The target is thymidylate kinase from Acetobacteraceae.

Target sequence: MCGEHVGGKCAVSTRHGVFITLEGGEGVGKSTAALRLTALLREAGHEVVATREPGGTPGAEAIRALLLNADTELTAMAQTMLHFAARADHVARVIRPALARGAVVICDRYSDSTMAYQAYGMGVEIGAVAALTRLIGLTPDITFMLEVPEFVSKLRLNLRGEASDRYERMDAEVMARIAQGFRAIAAAEPARCVVLDGTAPPAEVAARMRGIIQARTGR

Starting nanobody, numbered sequentially: QVKLQESGGGLVQPGESLTLSCAVSVRYLDSYVLGWYRQAPGKQREMVASILTNDKAYYLDSVKGRFTVSRDNTKNTVKLQMNSLKPEDTAIYYCNANRLNVLGGYSYWGQGTQVTVSS

Structure prediction before any mutation:
Amino acid sequence: MCGEHVGGKCAVSTRHGVFITLEGGEGVGKSTAALRLTALLREAGHEVVATREPGGTPGAEAIRALLLNADTELTAMAQTMLHFAARADHVARVIRPALARGAVVICDRYSDSTMAYQAYGMGVEIGAVAALTRLIGLTPDITFMLEVPEFVSKLRLNLRGEASDRYERMDAEVMARIAQGFRAIAAAEPARCVVLDGTAPPAEVAARMRGIIQARTGR
Amino acid sequence: QVKLQESGGGLVQPGESLTLSCAVSVRYLDSYVLGWYRQAPGKQREMVASILTNDKAYYLDSVKGRFTVSRDNTKNTVKLQMNSLKPEDTAIYYCNANRLNVLGGYSYWGQGTQVTVSS
């Protein structure tokens, strides 16, 4: 506990920040939950850096634009490497400096998204993604994985009809594999990962995340 | 625009084989997760086979050991070899291609080809 009454230097070292990631497939409410959680933490007096991947720096945003360009067809491995290039820049320029000054970082998608989408969804080798994750060298303190039941995803797809489903929507089986990827990651790392119900009201989801952060980190 | 064209359907006897083929109008097929789906009258469309960019394949339980999906990235084709056909395999078969990234993706479908296995 640092007393701010001490001039020039704190008698206790500056507290290290907390790195939090939000993960989940499409339509699970991550961005709304992130916004509300950010507000709750700021109301409690914390500095919060809210960010997202791919992106968060001018360089990472340029890589994001390349990944989204429909005219640029990339192999799954090339996409993976670009995600990690964007991540390396983002970690170095935004995330680590924020953590060093004691901020809470809330990042919408991180390495678990690359594992779920590129490995489980597309077939990139899990070992390759794991190796790239190790090269980044920064692991979240807490990862919230928002889930929706499979029937919710199926209902949305079934109600839209065939003509409206021809493109611009991800196939239900691909979505299921990505969801399985997130579940497998959470099962393998239960100390880091917390699975939350993405169908719950956003205020309730944010309050649960807030409570878990306080219990685990004192923030 | 990505276009998919299925061929190879038809009428066959139980126990016979068919090969379905799908031509996919893309520059690089190896960027796509590909699959075959089917829809019988009065039933929901179901995945029959899916093949990932590393050629790992997934199959509907009822067709495992009888059906094989494969891809040719130089000819931009995906095939479904259907052996030991049964009357319950009668359906319209659709080719499917998915291009995805962490921000979403696109799914493209063919018009379908009829497979009928006489009873």
């Amino acid at each position: 506990m640092c007393g701010e009454h001490v001039g020039g230097k704190c008698a206790v070292s500056t507290r290290h920040g907390v790195f939090i990631t939000l993960e989940g497939g499409e339509g699970v409410g991550k961005s709304t939950a992130a916004l509300r959680l950010t507000a709750l933490l700021r109301e409690a007096g914390h500095e919060v850096v809210a960010t997202r991947e791919p992106g968060g720096t001018p360089g990472a945003e340029a890589i994001r634009a390349l990944l989204l360009n429909a005219d640029t067809e990339l192999t799954a491995m090339a996409q993976t490497m670009l995600h990690f290039a964007a991540r390396a820049d983002h970690v170095a320029r935004v995330i680590r400096p924020a953590l060093a000054r004691g901020a809470v970082v809330i990042c919408d998608r991180y390495s678990d998204s690359t594992m779920a989408y590129q490995a489980y969804g597309m077939g990139v080798e899990i070992g390759a993604v794991a190796a790239l994750t190790r090269l980044i060298g920064l692991t979240p303190d807490i990862t919230f994985m928002l889930e929706v039941p499979e029937f919710v995803s199926k209902l949305r797809l079934n109600l839209r009809g065939e003509a409206s489903d021809r493109y611009e929507r991800m196939d239900a089986e691909v979505m299921a594999r990505i969801a399985q990827g997130f579940r497998a990651i959470a099962a393998a790392e239960p100390a880091r990962c917390v699975v939350l119900d993405g169908t719950a009201p956003p205020a309730e989801v944010a309050a649960r995340m807030r409570g878990i952060i306080q219990a685990r980190t004192g923030r | 625009q990505v276009k998919l064209q299925e061929s190879g359907g038809g009428l066959v006897q139980p126990g016979e084989s068919l090969t379905l083929s799908c031509a996919v109008s893309v520059r690089y097929l190896d960027s796509y997760v590909l699959g075959w789906y089917r829809q019988a009258p009065g039933k929901q469309r179901e995945m029959v086979a899916s093949i990932l960019t590393n050629d790992k394949a997934y199959y509907l339980d009822s067709v495992k050991g009888r059906f094989t999906v494969s891809r040719d990235n130089t000819k931009n084709t995906v095939k479904l070899q259907m052996n030991s056909l049964k009357p319950e395999d009668t359906a319209i078969y659709y080719c499917n291609a998915n291009r995805l990234n962490v921000l979403g993706g696109y799914s493209y479908w063919g018009q379908g080809t009829q497979v009928t296995v006489s009873s």

All structures and effects on binding described here are computed, not measured.

The first trial makes p.Ser31Lys/p.Tyr58Glu in the starting nanobody, the initial template. In CDR1, Ser31 hydrogen-bonds to the target's Leu74 backbone; in CDR2, Tyr58 rests against target Arg177. In this binder, the pair is predicted to reduce binding greatly. No reliable pose emerges, so contacts cannot explain the loss.

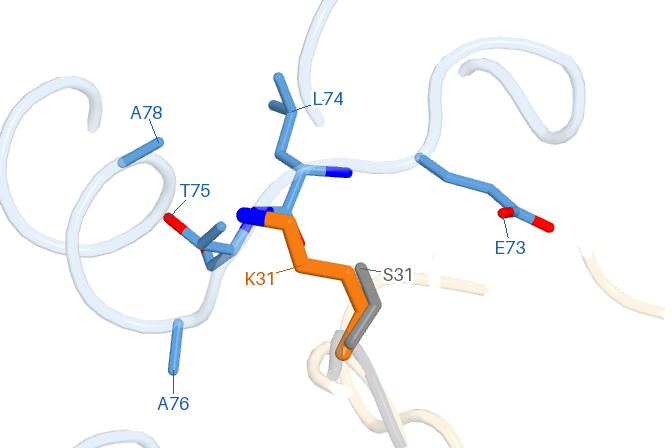
p.Ser31Lys overlaid on the template's pose near target Leu74, with the old side chain gray, the new orange and the target blue. In every panel, a dashed line is a polar contact in that particular model; the text counts only contacts that most of the models share.

In CDR3, p.Asn101Val/p.Val102Met replaces an asparagine bonded to the target's Leu67 backbone and a valine among target Pro54, His83, Arg109, Ser113 and Tyr117. The model rates this a probably neutral change, and the template stays. Val101 touches target Leu67, while Met102 adds backbone hydrogen bonds to target His83 and Arg109, perhaps offsetting the lost bond.

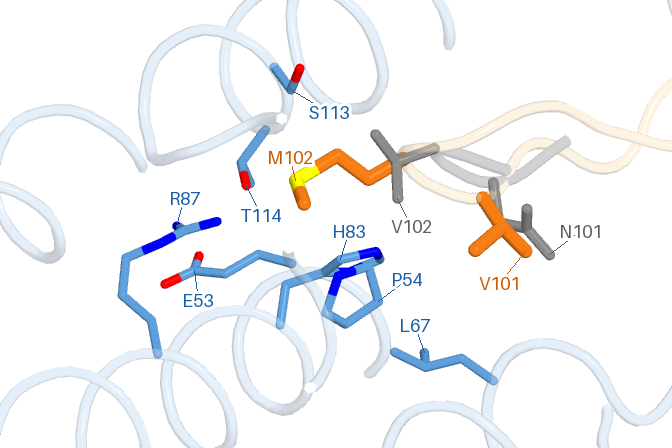
p.Asn101Val/p.Val102Met beside target Pro54, Leu67 and His83.

With p.Thr53Val/p.Gly105Ala, the threonine being replaced touches target Ala76 and bonds to the Met122 backbone, while the glycine grazes target Glu168 and Met170. It seems from the prediction that this variant binds more strongly, and it becomes the template. Val53 keeps the backbone-to-backbone bond and adds target Gly123 and Val124; Ala105 meets target Met170. Added nonpolar contact plausibly outweighs losing the hydroxyl.

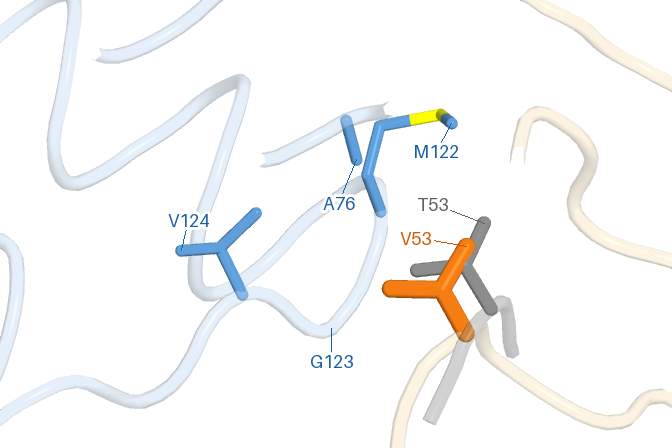
p.Thr53Val with target Ala76, Met122, Gly123 and Val124.

Next is p.Asn101Tyr/p.Leu103Ile. Asn101 now hydrogen-bonds to target Leu67 and Gln79, and Leu103 lies against target Pro54, Arg64, Leu67 and Leu68. Per the model, the pair probably impairs recognition. Tyr101 makes only glancing contact and Ile103 loses target Leu67; the missing hydrogen bonds are a likely cost.

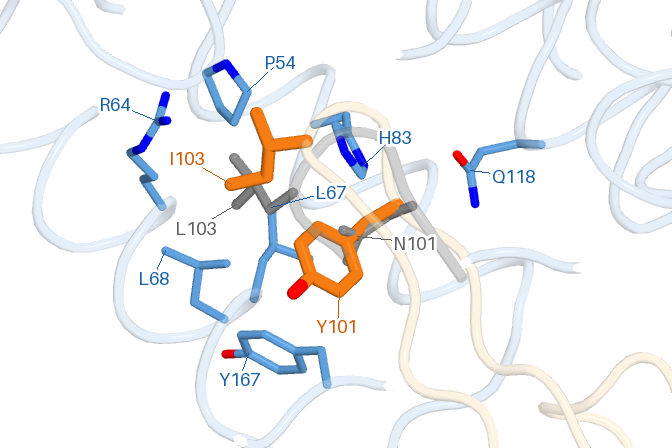
p.Asn101Tyr/p.Leu103Ile near target Arg64, Leu67, Leu68 and His83.

The trial of p.Tyr32Phe/p.Asn54Asp alters a tyrosine hydrogen-bonded to target Glu73 and an asparagine bonded to target Gly123 and Glu125. The result is a looser predicted binder than the template. Those bonds disappear, though Asp54 still touches target Gly123. Phenylalanine lacks the donating hydroxyl, and aspartate may be repelled by target Glu125.

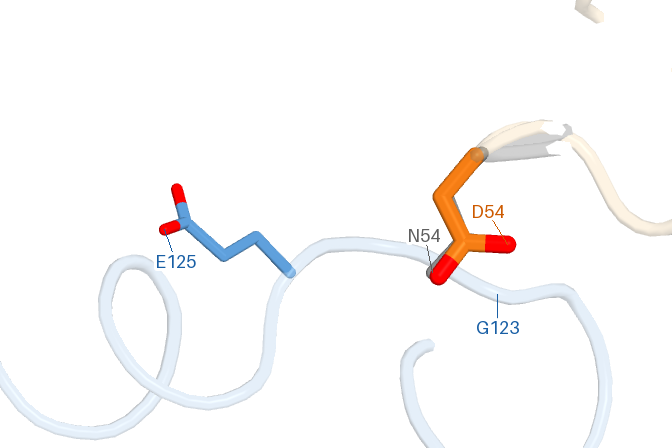
p.Asn54Asp beside target Gly123 and Glu125.

Before p.Asp30Phe/p.Leu52Val, Asp30 only brushes target Thr75 and Ala76, whereas Leu52 contacts target Met122, Gly123 and Arg177. The variant's computed affinity comes out far behind the template's. Phe30 meets target Thr75, but Val52 falls short of target Arg177 and binder Tyr32 loses its hydrogen bond. Either loss could contribute.

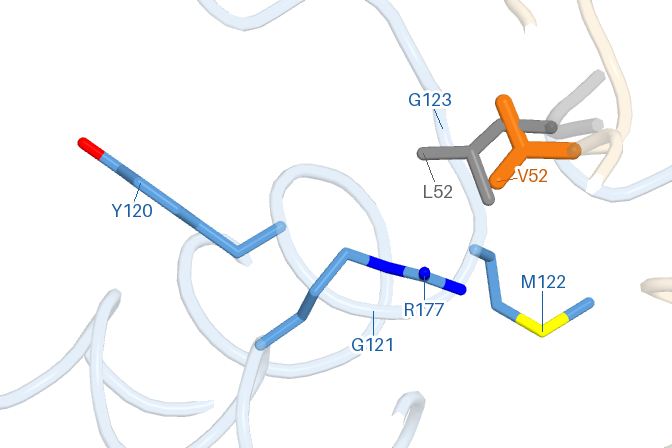
p.Leu52Val with target Met122, Gly123 and Arg177.

In p.Leu52Val/p.Asn101Ser, the same leucine replacement accompanies removal of the amide bonded to target Leu67 and Gln79. In this binder, the combination reduces predicted binding. Val52 again misses target Arg177, and Ser101 scarcely reaches the target. Both side chains may be too short, though neither is tested alone.

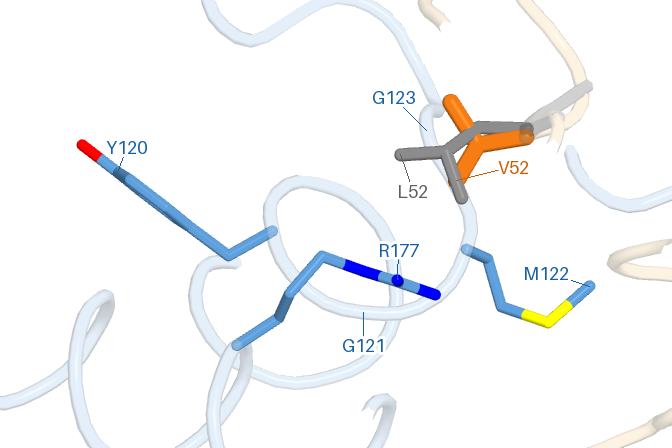
p.Leu52Val near target Tyr120 through Gly123 and Arg177.

The next trial is p.Val33Thr/p.Arg99Glu/p.Tyr106Phe. Val33 touches target Met122, Arg99 bonds to the target backbone at Ala70 and Thr72, and Tyr106 does so at Leu68. The model marks this as probably a worse binder. Thr33 keeps its contact and Phe106 shifts to target Arg169, but Glu99 hardly engages. Neither glutamate nor phenylalanine can donate the former hydrogen bonds, which may explain the decline.

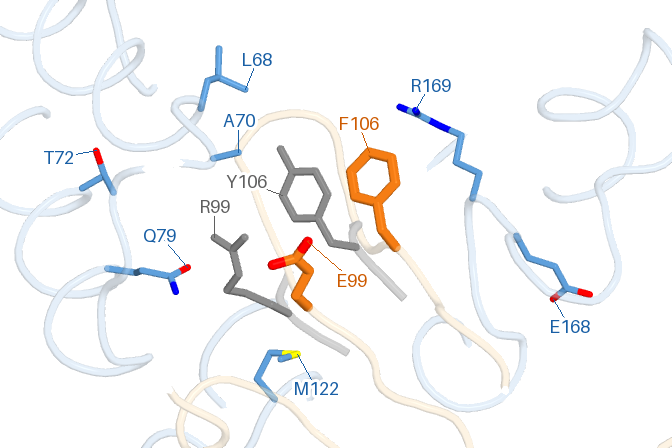
p.Arg99Glu/p.Tyr106Phe with target Leu68, Ala70, Thr72 and Arg169.

The replacements p.Asp30Gln/p.Ser107Lys affect lightly engaged residues, Asp30 near target Thr75 and Ala76, and Ser107 near target Glu168. The modelled variant seems to bind about as strongly as the template, which is retained. Gln30 forms a backbone bond with target Ala76; Lys107 bonds to the target's Arg169 backbone and forms a salt bridge with its Asp171. The contacts do not explain the lack of gain.

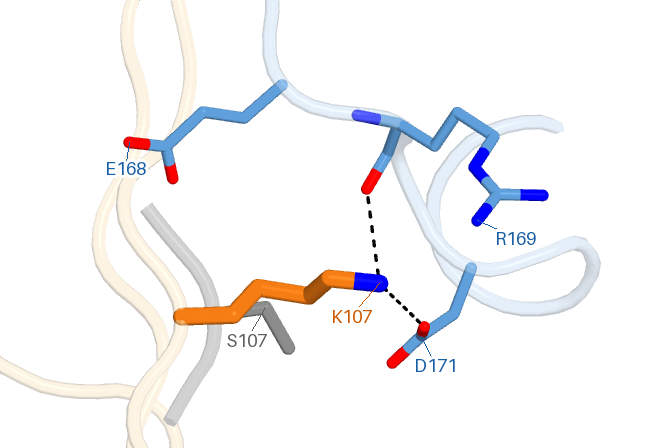
p.Ser107Lys beside target Glu168, Arg169 and Asp171.

In p.Leu100Phe/p.Leu103Val, the first leucine sits among target Tyr117, Met122 and Val174, the second against target Pro54, Arg64, Leu67 and Leu68. Per the model, the pair probably enhances recognition, and it is carried forward. Phe100 additionally reaches target Gly121, Met170 and Ile178, while Val103 keeps the leucine's partners. The ring plausibly fills this hydrophobic pocket better, although its contribution is not isolated.

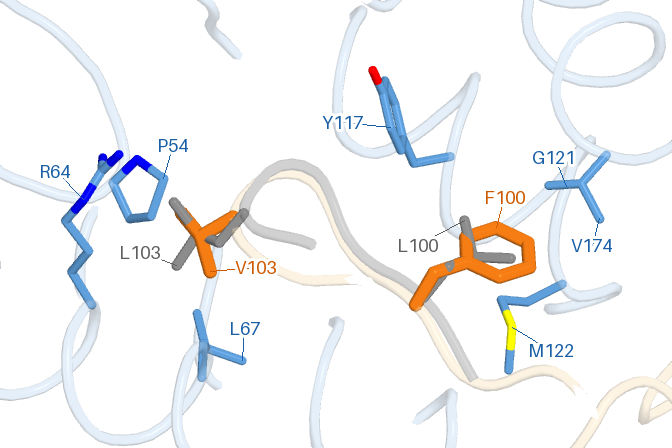
p.Leu100Phe/p.Leu103Val among target Pro54, Leu67, Tyr117, Met122 and Val174.

Under evaluation next is p.Tyr32Arg/p.Asn101Phe/p.Val102Leu. Tyr32 bonds to target Glu73, Asn101 to target Leu67 and Gln79, and Val102 nestles by target His83 and Tyr117. The resulting binder is predicted to be much looser than the template. Arg32 forms a salt bridge with target Glu73, but Phe101 and Leu102 both move toward target Leu68, suggesting that the bulkier loop tip no longer fits its site.

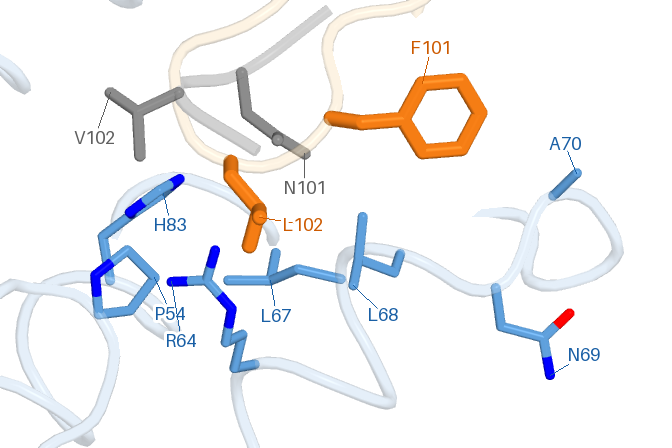
p.Asn101Phe/p.Val102Leu near target Leu67, Leu68, Ala70 and His83.

With p.Phe100Met/p.Val102Thr, the changes fall on the ring in the target's Met122 pocket and the valine beside target His83. Predicted affinity comes out even, leaving the template unchanged. Met100 reaches the same residues as the ring, and Thr102 hydrogen-bonds to target His83. A long hydrophobic chain and a valine-shaped alcohol appear to be adequate substitutes.

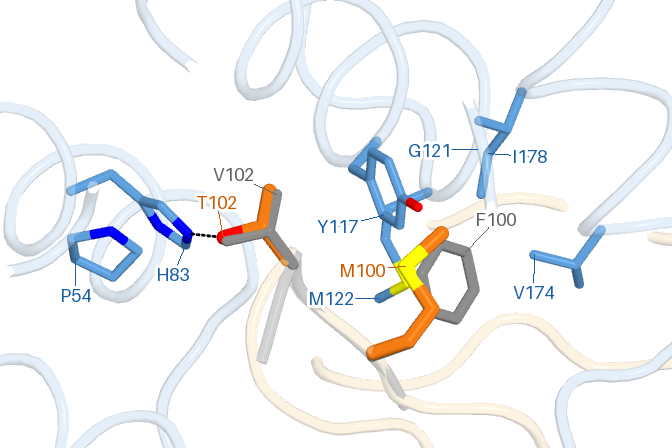
p.Phe100Met/p.Val102Thr with target His83, Tyr117, Met122 and Ile178.

The trial of p.Ser31Ala/p.Phe100Lys/p.Val102Thr changes those same positions and removes the hydroxyl bonded to target Leu74. In this binder, the set is expected to reduce binding. Ala31 loses its bond, Thr102 misses target His83, and Lys100 pairs with target Glu26 while leaving Gly121, Met122 and Ile178. Since Thr102 is tolerated alongside Met100, suspicion falls on the lost hydroxyl or on charge in a hydrophobic pocket.

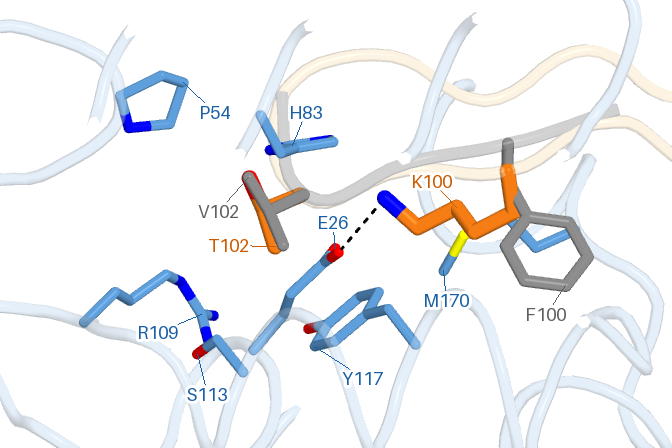
p.Phe100Lys/p.Val102Thr near target Glu26, Arg109, Tyr117 and Met170.

Before p.Gly104Ala/p.Tyr106Val/p.Ser107Arg, Gly104 skims target Leu68, Tyr106 bonds to that residue's backbone and touches target Ala70, and Ser107 grazes target Arg169. The prediction is of a probably better binder, which becomes the template. Ala104 rests on target Leu68, and Val106 retains target Ala70. Arg107 lies along target Arg169, bonding to the Glu168 backbone and forming a salt bridge with Asp171, which binder Asn96 and Asn98 now also engage. This polar network and the added methyl may both help.

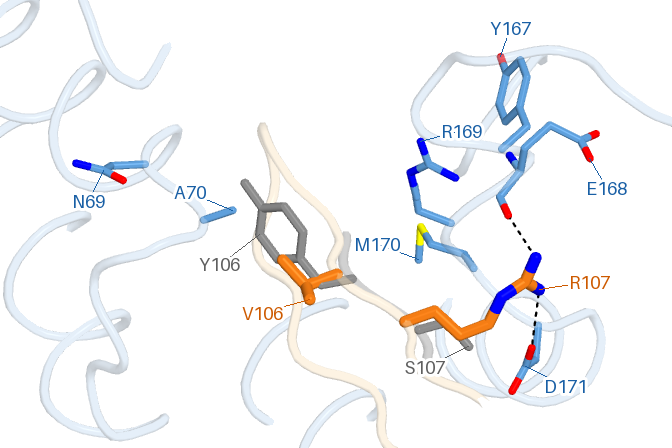
p.Tyr106Val/p.Ser107Arg with target Ala70, Glu168, Arg169 and Asp171.

In p.Tyr28Gln/p.Leu52Tyr, the outgoing tyrosine bonds through its backbone to target Glu73, and the leucine contacts target Met122, Gly123 and Arg177. The modelled variant seems to bind less strongly than the template. Tyr52 gains a hydrogen bond to target Arg177, but Gln28 loses its bond, and binder Val102 and Val103 lose target Pro54 and Arg64 respectively. These losses may outweigh the local gain.

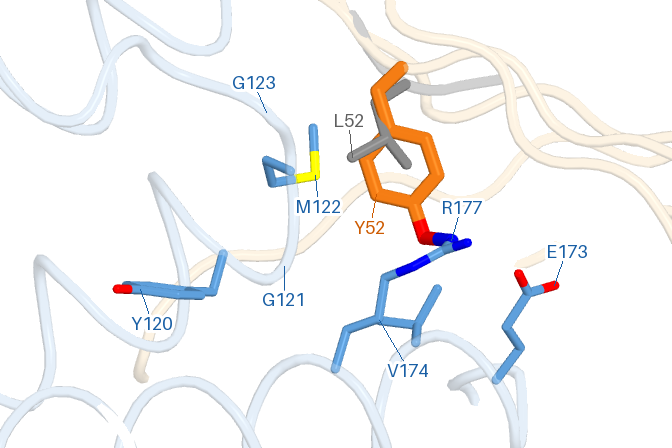
p.Leu52Tyr beside target Gly121, Met122, Gly123 and Arg177.

The best design carries p.Thr53Val/p.Leu100Phe/p.Leu103Val/p.Gly104Ala/p.Gly105Ala/p.Tyr106Val/p.Ser107Arg. It has a confidently modelled interface and is predicted to bind far better than the starting nanobody.

Final sequence: QVKLQESGGGLVQPGESLTLSCAVSVRYLDSYVLGWYRQAPGKQREMVASILVNDKAYYLDSVKGRFTVSRDNTKNTVKLQMNSLKPEDTAIYYCNANRFNVVAAVRYWGQGTQVTVSS

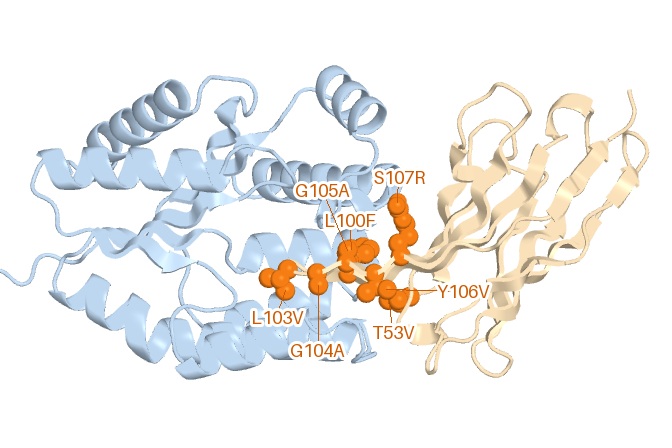
The final complex, with the target pale blue, the binder pale orange and side chains that differ from the start as orange spheres.

The predictions favor a largely hydrophobic CDR3 held by specific hydrogen bonds, although every preference is inferred from combined replacements. Binder position 100 suits phenylalanine or methionine against target Tyr117, Met122 and Val174. Position 102 suits valine or threonine, with methionine tolerated alongside Val101. Small nonpolar residues suit 103 through 106, as valine does at 53, and arginine at 107 complements target Asp171.

The predictions also favor keeping the binder's hydrogen-bond donors Ser31, Tyr32, Asn54, Arg99 and Asn101, along with Leu52 and Tyr58 against target Arg177. They argue against aromatic residues at 101, lysine at 100, acidic residues at 54, 58 or 99, and either shrinking or enlarging Leu52. A new salt bridge is no assurance of better predicted binding, especially when existing packing or hydrogen bonds are lost.